User: What chemical problem does a binder face on this ACT domain-containing protein from Actinomycetes?

Target: MQEETVGLRERPGSAQERLIPTLKDRAAADDASPTPQDLEVQVPSTPHALADLARAIGDAGVSLEGGGMFAPGTAHYLVSVPDASASASVIDAVRRAGARSVRMNRVVLAPLDQETPGQLGALLTRLADAGVWVRTQYSDHAGALVLVVDAADFDAAHSIVASWESLR

Starting minibinder, 82 residues: MIHEVEIDILFVDGSVLWIREDIDADDDDEIVDGAADVVAEHLGLESIDLNGPLSPEDSERIIYVQVFVGDDLVNSAYSESN

Structure prediction before any mutation:
């Protein structure tokens, strides 16, 4: 039977349920403007798995703004979702399509001047020198660099990219 | 017995991870042990202890891990609360 509830499944009896609603309320307020996120999906080892995934995302009304499969069985797609409810709806659609796991990752976007070679290397060097681990890197459809980093490194990565952008 | 286990993880930055895994287990303790192995693999950890509150180290990153079989909550492991 289909599940029509938007968001994560409600789990009665949770001792920390009060904290979870508070976090969701804050996330929803912070997402008043669309923010791109990296949808990371592990798919089954079948020839239809990626097609089923792409179909489910499209049926959910979400446009893909970048991505790819950079390791066997793991798809990354850049999506713009307006709030936590939309994020949960995408996760549900992907679950129903047969995904083995789903993660929504924050991203750092770094516009690069496509006419200037070497910018990727220069920026990644700045991040590495600061101890930032880049987990996944690709470009969006506009040519901006998309960076998925460890959560502990996000603020540092964001600041480094912002400094980089101020000098272009 | 093979159980279709779902694992919900909420991280301190507000991000979420959902996992579906078949776990061969004879009781809830074995399901929880199997789920811990699955979580550790996804997070790049050597191990994670889901029997009780999350360790202080894991609590720096994770708010909770909840383990389900169908709609039944089998286990919850929460960050240390102060």
């Amino acid at each position: 039977m289909q599940e029509e509830t938007v968001g994560l499944r409600e789990r009665p009896g949770s001792a920390q349920e009060r904290l979870i609603p508070t976090l969701k309320d804050r996330a929803a307020a912070d997402d008043a403007s669309p923010t791109p996120q990296d949808l990371e999906v592990q798919v089954p080892s079948t020839p239809h798995a990626l097609a089923d995934l792409a179909r489910a995302i499209g049926d959910a009304g979400v446009s893909l703004e970048g991505g790819g499969m950079f390791a066997p069985g793991t798809a990354h797609y850049l999506v713009s979702v307006p709030d936590a409810s939309a994020s949960a709806s995408v996760i549900d659609a992907v679950r129903r399509a047969g995904a083995r796991s789903v993660r929504m990752n924050r991203v750092v976007l770094a516009p690069l001047d496509q006419e200037t070679p070497g910018q990727l290397g220069a920026l990644l060097t700045r991040l590495a020198d600061a101890g930032v681990w880049v987990r996944t890197q690709y470009s969006d459809h506009a040519g901006a660099l998309v960076l998925v980093v460890d959560a502990a490194d996000f603020d540092a990565a964001h600041s480094i990219v912002a400094s980089w952008e101020s000098l272009r | 017995m093979i159980h279709e286990v779902e694992i919900d993880i909420l991280f301190v930055d507000g991000s979420v991870l959902w996992i579906r895994e078949d776990i061969d287990a004879d009781d809830d303790d074995e399901i929880v042990d199997g789920a811990a192995d699955v979580v550790a693999e996804h997070l790049g950890l050597e191990s994670i202890d889901l029997n009780g509150p999350l360790s202080p180290e894991d609590s720096e990153r994770i708010i909770y891990v909840q383990v389900f079989v169908g709609d039944d909550l089998v286990n919850s492991a929460y960050s240390e609360s102060n």

Expert: The site is rich in arginines and includes a strand, so a binder must accommodate long, charged side chains while satisfying backbone hydrogen bonds. Initially, the binder's second strand pairs with target Arg100 and Val102. All structures and effects here are computed, with none measured in an experiment.

User: What does the binder replacement Glu21Asp do?

Expert: Predicted affinity rises sharply, making this the working design. The shorter acid, on the second strand, keeps the salt bridge to target Arg100. The binder shifts, bringing Phe11 and Val12 against target Ala151, while its Asp13 trades a salt bridge with target Arg106 for a backbone hydrogen bond. The gain may come from this repositioning.

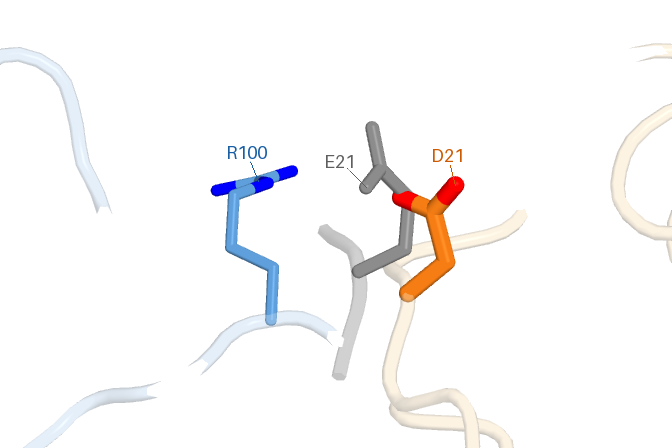
Glu21Asp near target Arg100, with the old side chain gray, the new one orange and target residues blue. The close-ups each come from a single predicted structure, whose polar contacts are dashed; some don't hold up in repeat predictions, and the text doesn't count them.

User: What about Phe11Leu + Leu43Asn?

Expert: The modelled interaction gets much weaker. On the first strand, Phe11 rests against target Arg103 and Ala151, which leucine hardly reaches. Helix position 43 loses its marginal contact with target Arg103. Losing the ring may matter, but the replacements are not separated.

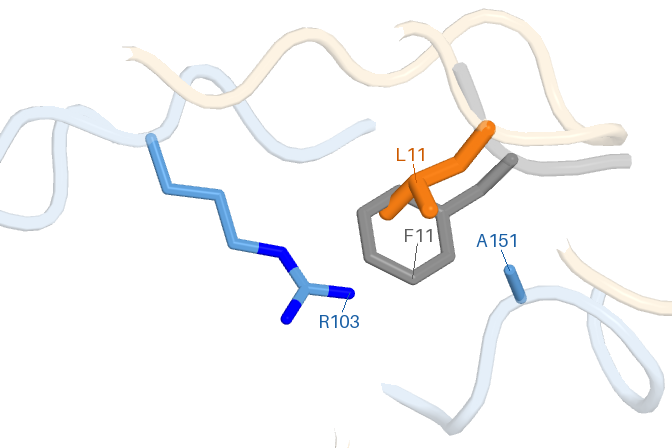
Phe11Leu with target Arg103 and Ala151.

User: And Phe11Glu + Leu17Trp?

Expert: The predicted effect is strongly negative, and no reliable pose emerges. Both original side chains lie against target Arg103. Introducing charge or bulk there could disrupt packing, though neither can be blamed individually.

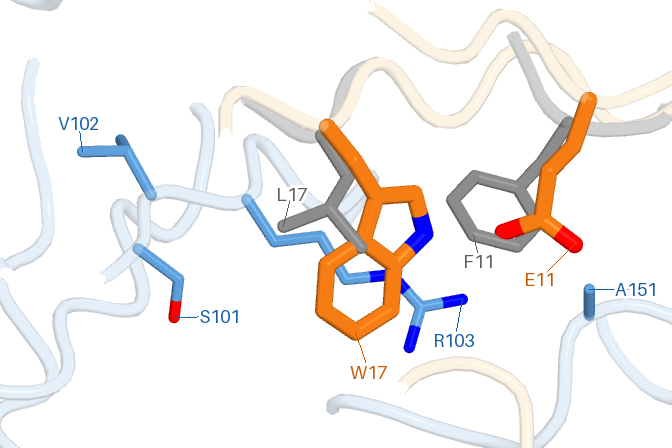
Phe11Glu + Leu17Trp with target Ser101, Val102, Arg103 and Ala151.

User: How does Trp18Arg + Asp71Asn fare?

Expert: It is predicted to bind far more weakly, with its placement uncertain. Trp18, on the pairing strand, covers target Arg95, Ser101 and Val102, whereas loop residue Asp71 only grazes the target. Putting a positive charge in place of that broad ring is a plausible, unisolated cause.

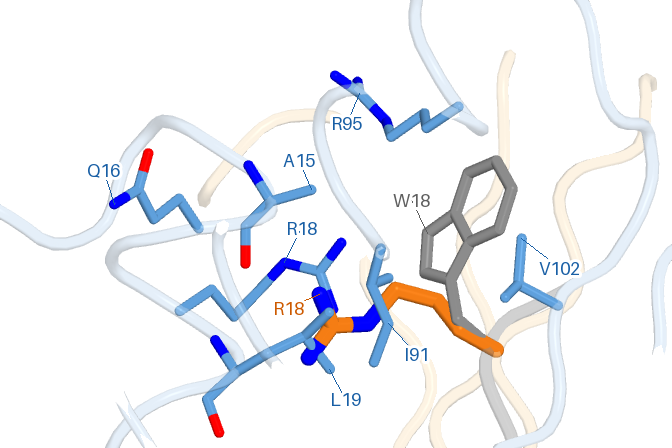
Trp18Arg, laid onto the earlier pose, with target residues including Arg95 and Val102.

User: What happens with Gln66Asp?

Expert: Predicted affinity is essentially unchanged, so the working design stays. Neither side chain makes a lasting target contact from this third-strand position. The pose shifts and binder Asp21 loses its salt bridge to target Arg100, suggesting that this bridge is dispensable.

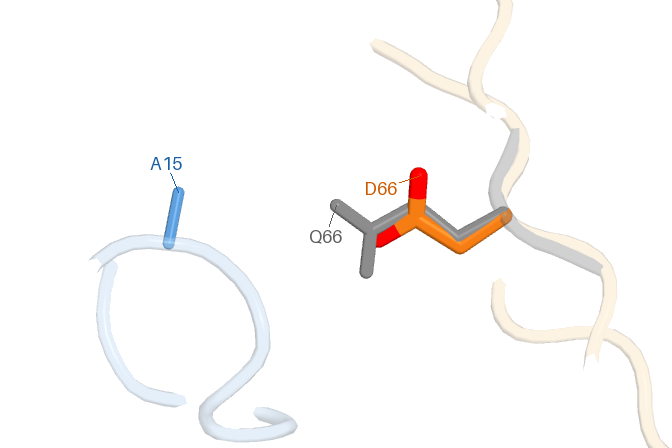
Gln66Asp near target Ala15, with the old binder laid onto the new pose.

User: And Arg61Lys?

Expert: Predicted affinity falls. From the second helix, Arg61 packs against target Asp150 and forms a salt bridge with it, while lysine makes no stable contact. Binder Phe11 and Val12 also leave target Ala151. Arginine's reach and branched tip probably matter beyond its charge.

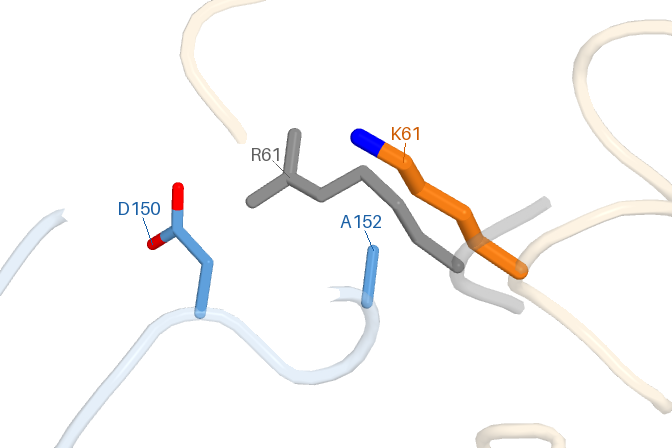
Arg61Lys with target Asp150 and Ala152.

User: What does Phe11Tyr + Leu17Ser do?

Expert: The predicted effect is about neutral, and neither is kept. Tyrosine preserves the ring's contacts with target Arg103 and Ala151. Serine gives up most of leucine's packing on target Arg103, while binder Ser15 gains a hydrogen bond to the backbone of target Arg106. Position 11 seems to tolerate another aromatic ring.

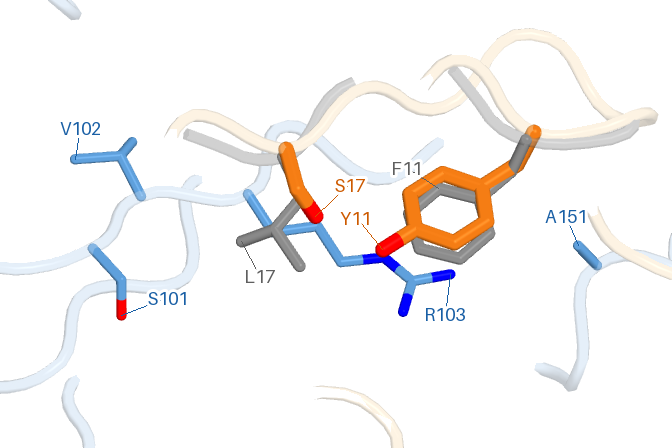
Phe11Tyr + Leu17Ser with target Ser101, Val102, Arg103 and Ala151.

User: How about Val16Thr + Gln66Asp?

Expert: The modelled interaction gets stronger, and both enter the working design. Position 16 keeps its backbone pairing with target Met104, but its packing moves from target Thr22 and Leu23 to Thr5, Val6 and Leu8, with a hydrogen bond to the Val6 backbone. Binder Asp66 now forms a salt bridge with target Arg11. Since Gln66Asp alone is neutral, threonine probably contributes, by itself or through the combination.

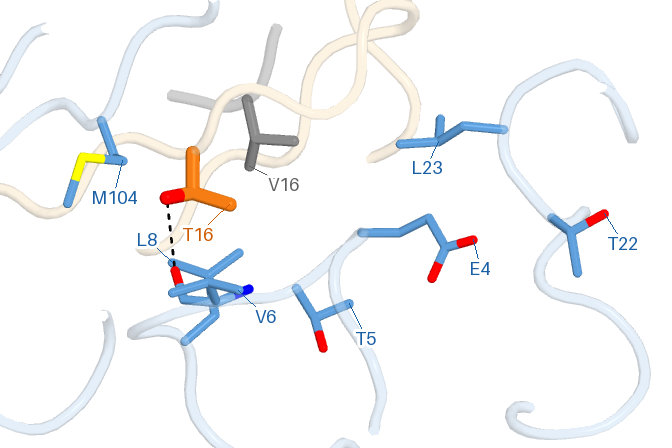
Val16Thr with target residues including Thr5, Val6, Leu8, Thr22, Leu23 and Met104.

User: What follows from Arg20Phe?

Expert: Predicted affinity falls steeply. The ring packs against the target and strand pairing with target Arg100 survives, but arginine's hydrogen bonds to the backbone of target Arg95 and Ala99 disappear. The binder also shifts, taking Phe11 off target Ala151. Nonpolar packing apparently cannot make up for these losses.

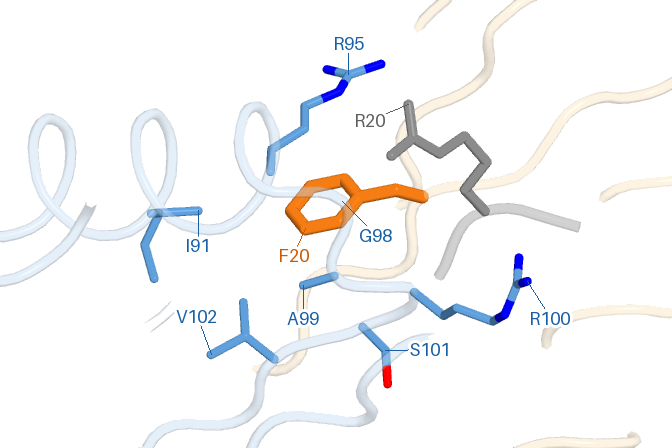
Arg20Phe with target residues including Arg95, Ala99, Arg100, Ser101 and Val102.

User: And Phe11Met?

Expert: This variant is predicted to bind much more weakly. Methionine only brushes target Arg103 and misses Ala151. Considered alongside the leucine, glutamate and tyrosine variants, this single replacement suggests a need for a flat ring, which can lie along an arginine side chain.

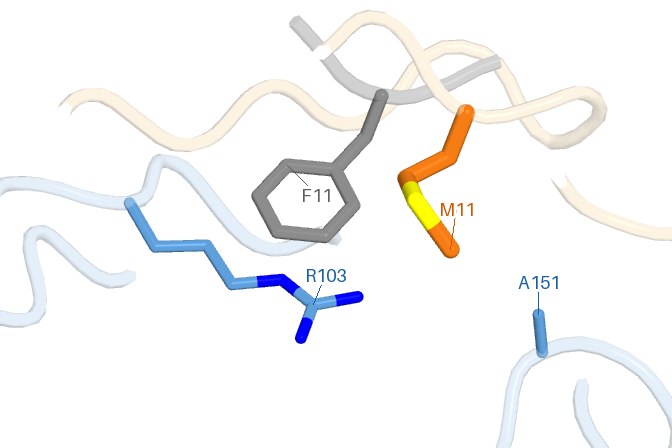
Phe11Met with target Arg103 and Ala151.

User: What about Glu6Phe + Arg61Lys?

Expert: The predicted effect is large and negative. First-strand Glu6 loses its salt bridge to target Arg9, Arg61 loses its bridge to target Asp150, and neither new residue finds a steady partner. Arg61Lys is unfavorable alone in an earlier design, so it likely explains part of the drop.

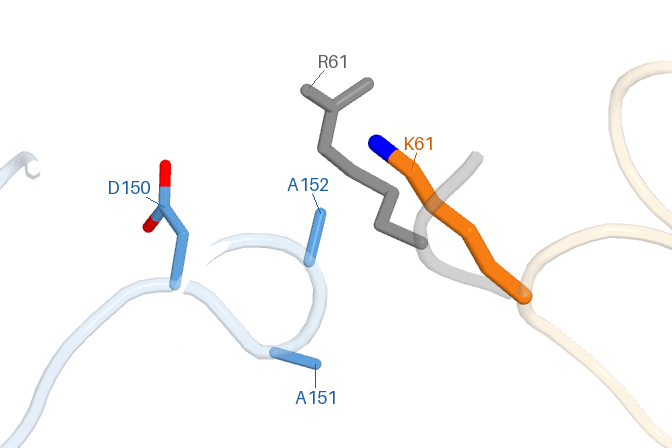
Arg61Lys with target Asp150, Ala151 and Ala152.

User: How does Tyr64Phe + Tyr78His compare?

Expert: The modelled interaction is about as strong as before, and the tyrosines stay. On the third strand, Phe64 retains the packing against target Leu8 and Arg11. On the fourth, His78 loses contact with target Ile20, which seems to cost little in this pose.

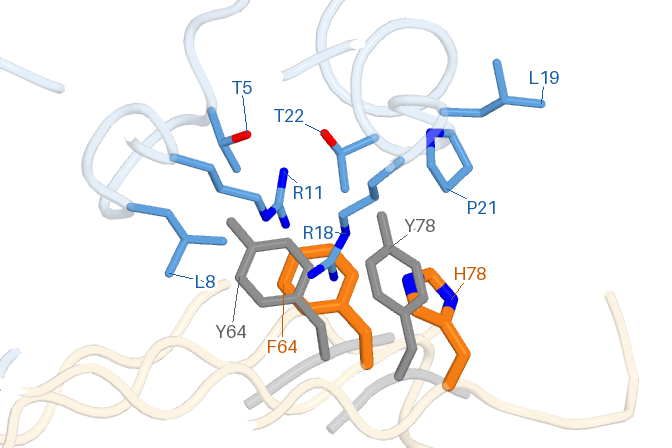
Tyr64Phe + Tyr78His with target residues including Leu8 and Arg11.

User: And Asp13Asn + Gly14Asp?

Expert: Predicted affinity rises, and the pair is carried forward. Loop residue Asn13 keeps the packing on target Ala151 and Phe154 but loses the backbone hydrogen bond to target Arg106. Asp14 forms a salt bridge with target Arg26, where glycine only grazes Leu23. As the pose shifts, binder Asp8 and Thr16 settle against target Leu23. Moving the negative charge along one position may help, though the individual contributions are unknown.

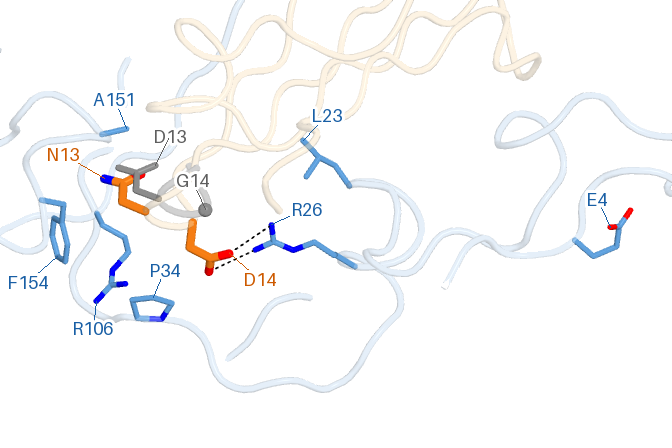
Asp13Asn + Gly14Asp with target residues including Leu23, Arg26, Arg106, Ala151 and Phe154.

User: What does Thr16Tyr do?

Expert: The modelled interaction weakens. Backbone pairing with target Met104 holds, but tyrosine packs on target Ile91 instead of Leu23, and binder Tyr64 loses contact with target Ile20 and Pro21. A compact side chain probably fits this position better.

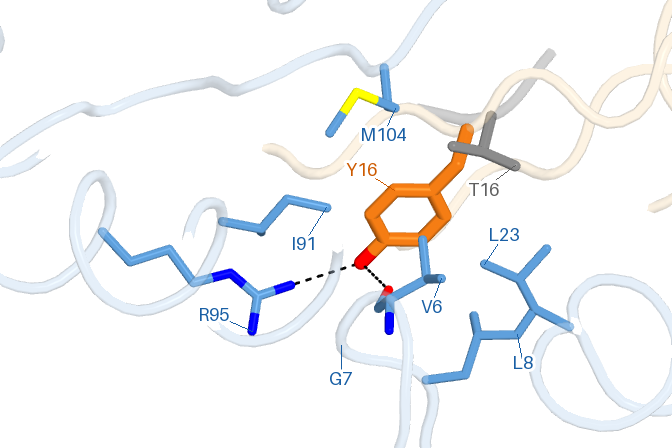
Thr16Tyr with target residues including Leu23, Ile91 and Met104.

User: What about Val12Met + Ser15Lys?

Expert: Predicted affinity falls a long way, and the complex cannot be modelled with confidence. Val12 normally sits on target Ala151, and Ser15 hydrogen-bonds to the backbone of target Arg106. Longer side chains may crowd this turn, or lysine may be repelled by target arginines, but the cause is unresolved.

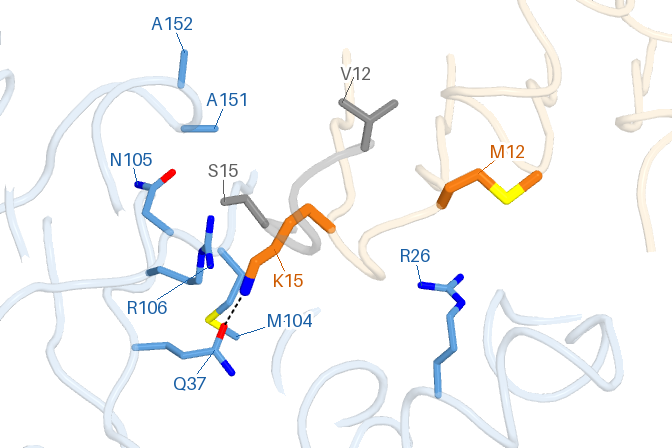
Val12Met + Ser15Lys with target residues including Arg26, Arg106 and Ala151.

User: And Asn13Gln?

Expert: The predicted effect is strongly negative. Glutamine loses asparagine's packing on target Ala151 and Phe154, making only glancing contacts, and binder Asp8 and Leu10 come off target Leu23. With the same amide on a longer side chain, it probably fits the loop poorly.

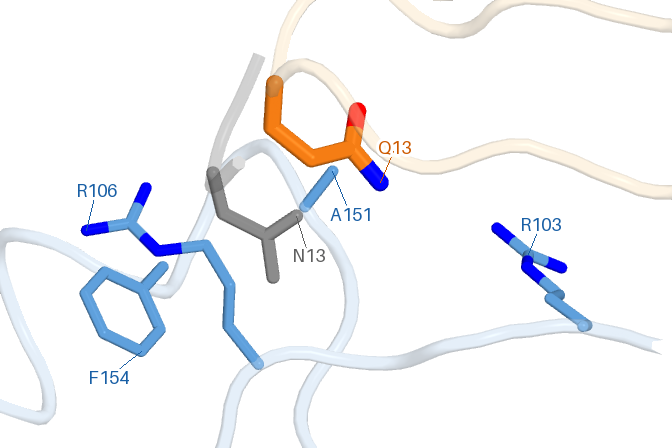
Asn13Gln with target Arg103, Arg106, Ala151 and Phe154.

User: Which design comes out best over all the steps?

Expert: The one carrying Asp13Asn + Gly14Asp + Val16Thr + Glu21Asp + Gln66Asp. It is predicted to bind far more tightly than the start, with a confidently modelled interface.

Final sequence: MIHEVEIDILFVNDSTLWIRDDIDADDDDEIVDGAADVVAEHLGLESIDLNGPLSPEDSERIIYVDVFVGDDLVNSAYSESN

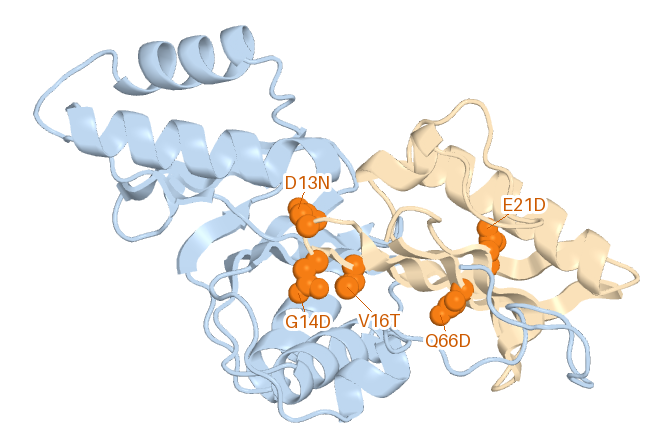
The final complex, with the target pale blue, the binder pale orange and side chains that differ from the start as orange spheres.

User: What does this target want from a binder?

Expert: The predictions favor a strand whose positions 16, 18 and 20 pair with the backbone of target Met104, Val102 and Arg100. Along it, they favor compact Thr16, broad Trp18, Arg20 over phenylalanine, and Asp21 over glutamate. The neighboring turn suits an aromatic ring at 11 against target Arg103 and Ala151, short residues at 12, 13 and 15, and Asp14 facing target Arg26.

Binder Arg61 supplies a salt bridge to target Asp150. In the final model, binder Asp66 pairs with target Arg18, and binder Tyr64 and Tyr78 pack around target Ile20, although these partners vary with the pose and are less certain.

The predictions argue against losing the ring at 11, lengthening the side chain at 13, adding bulk at 16 or using lysine at 61. Even replacements that preserve charge or functional group can change the fit considerably.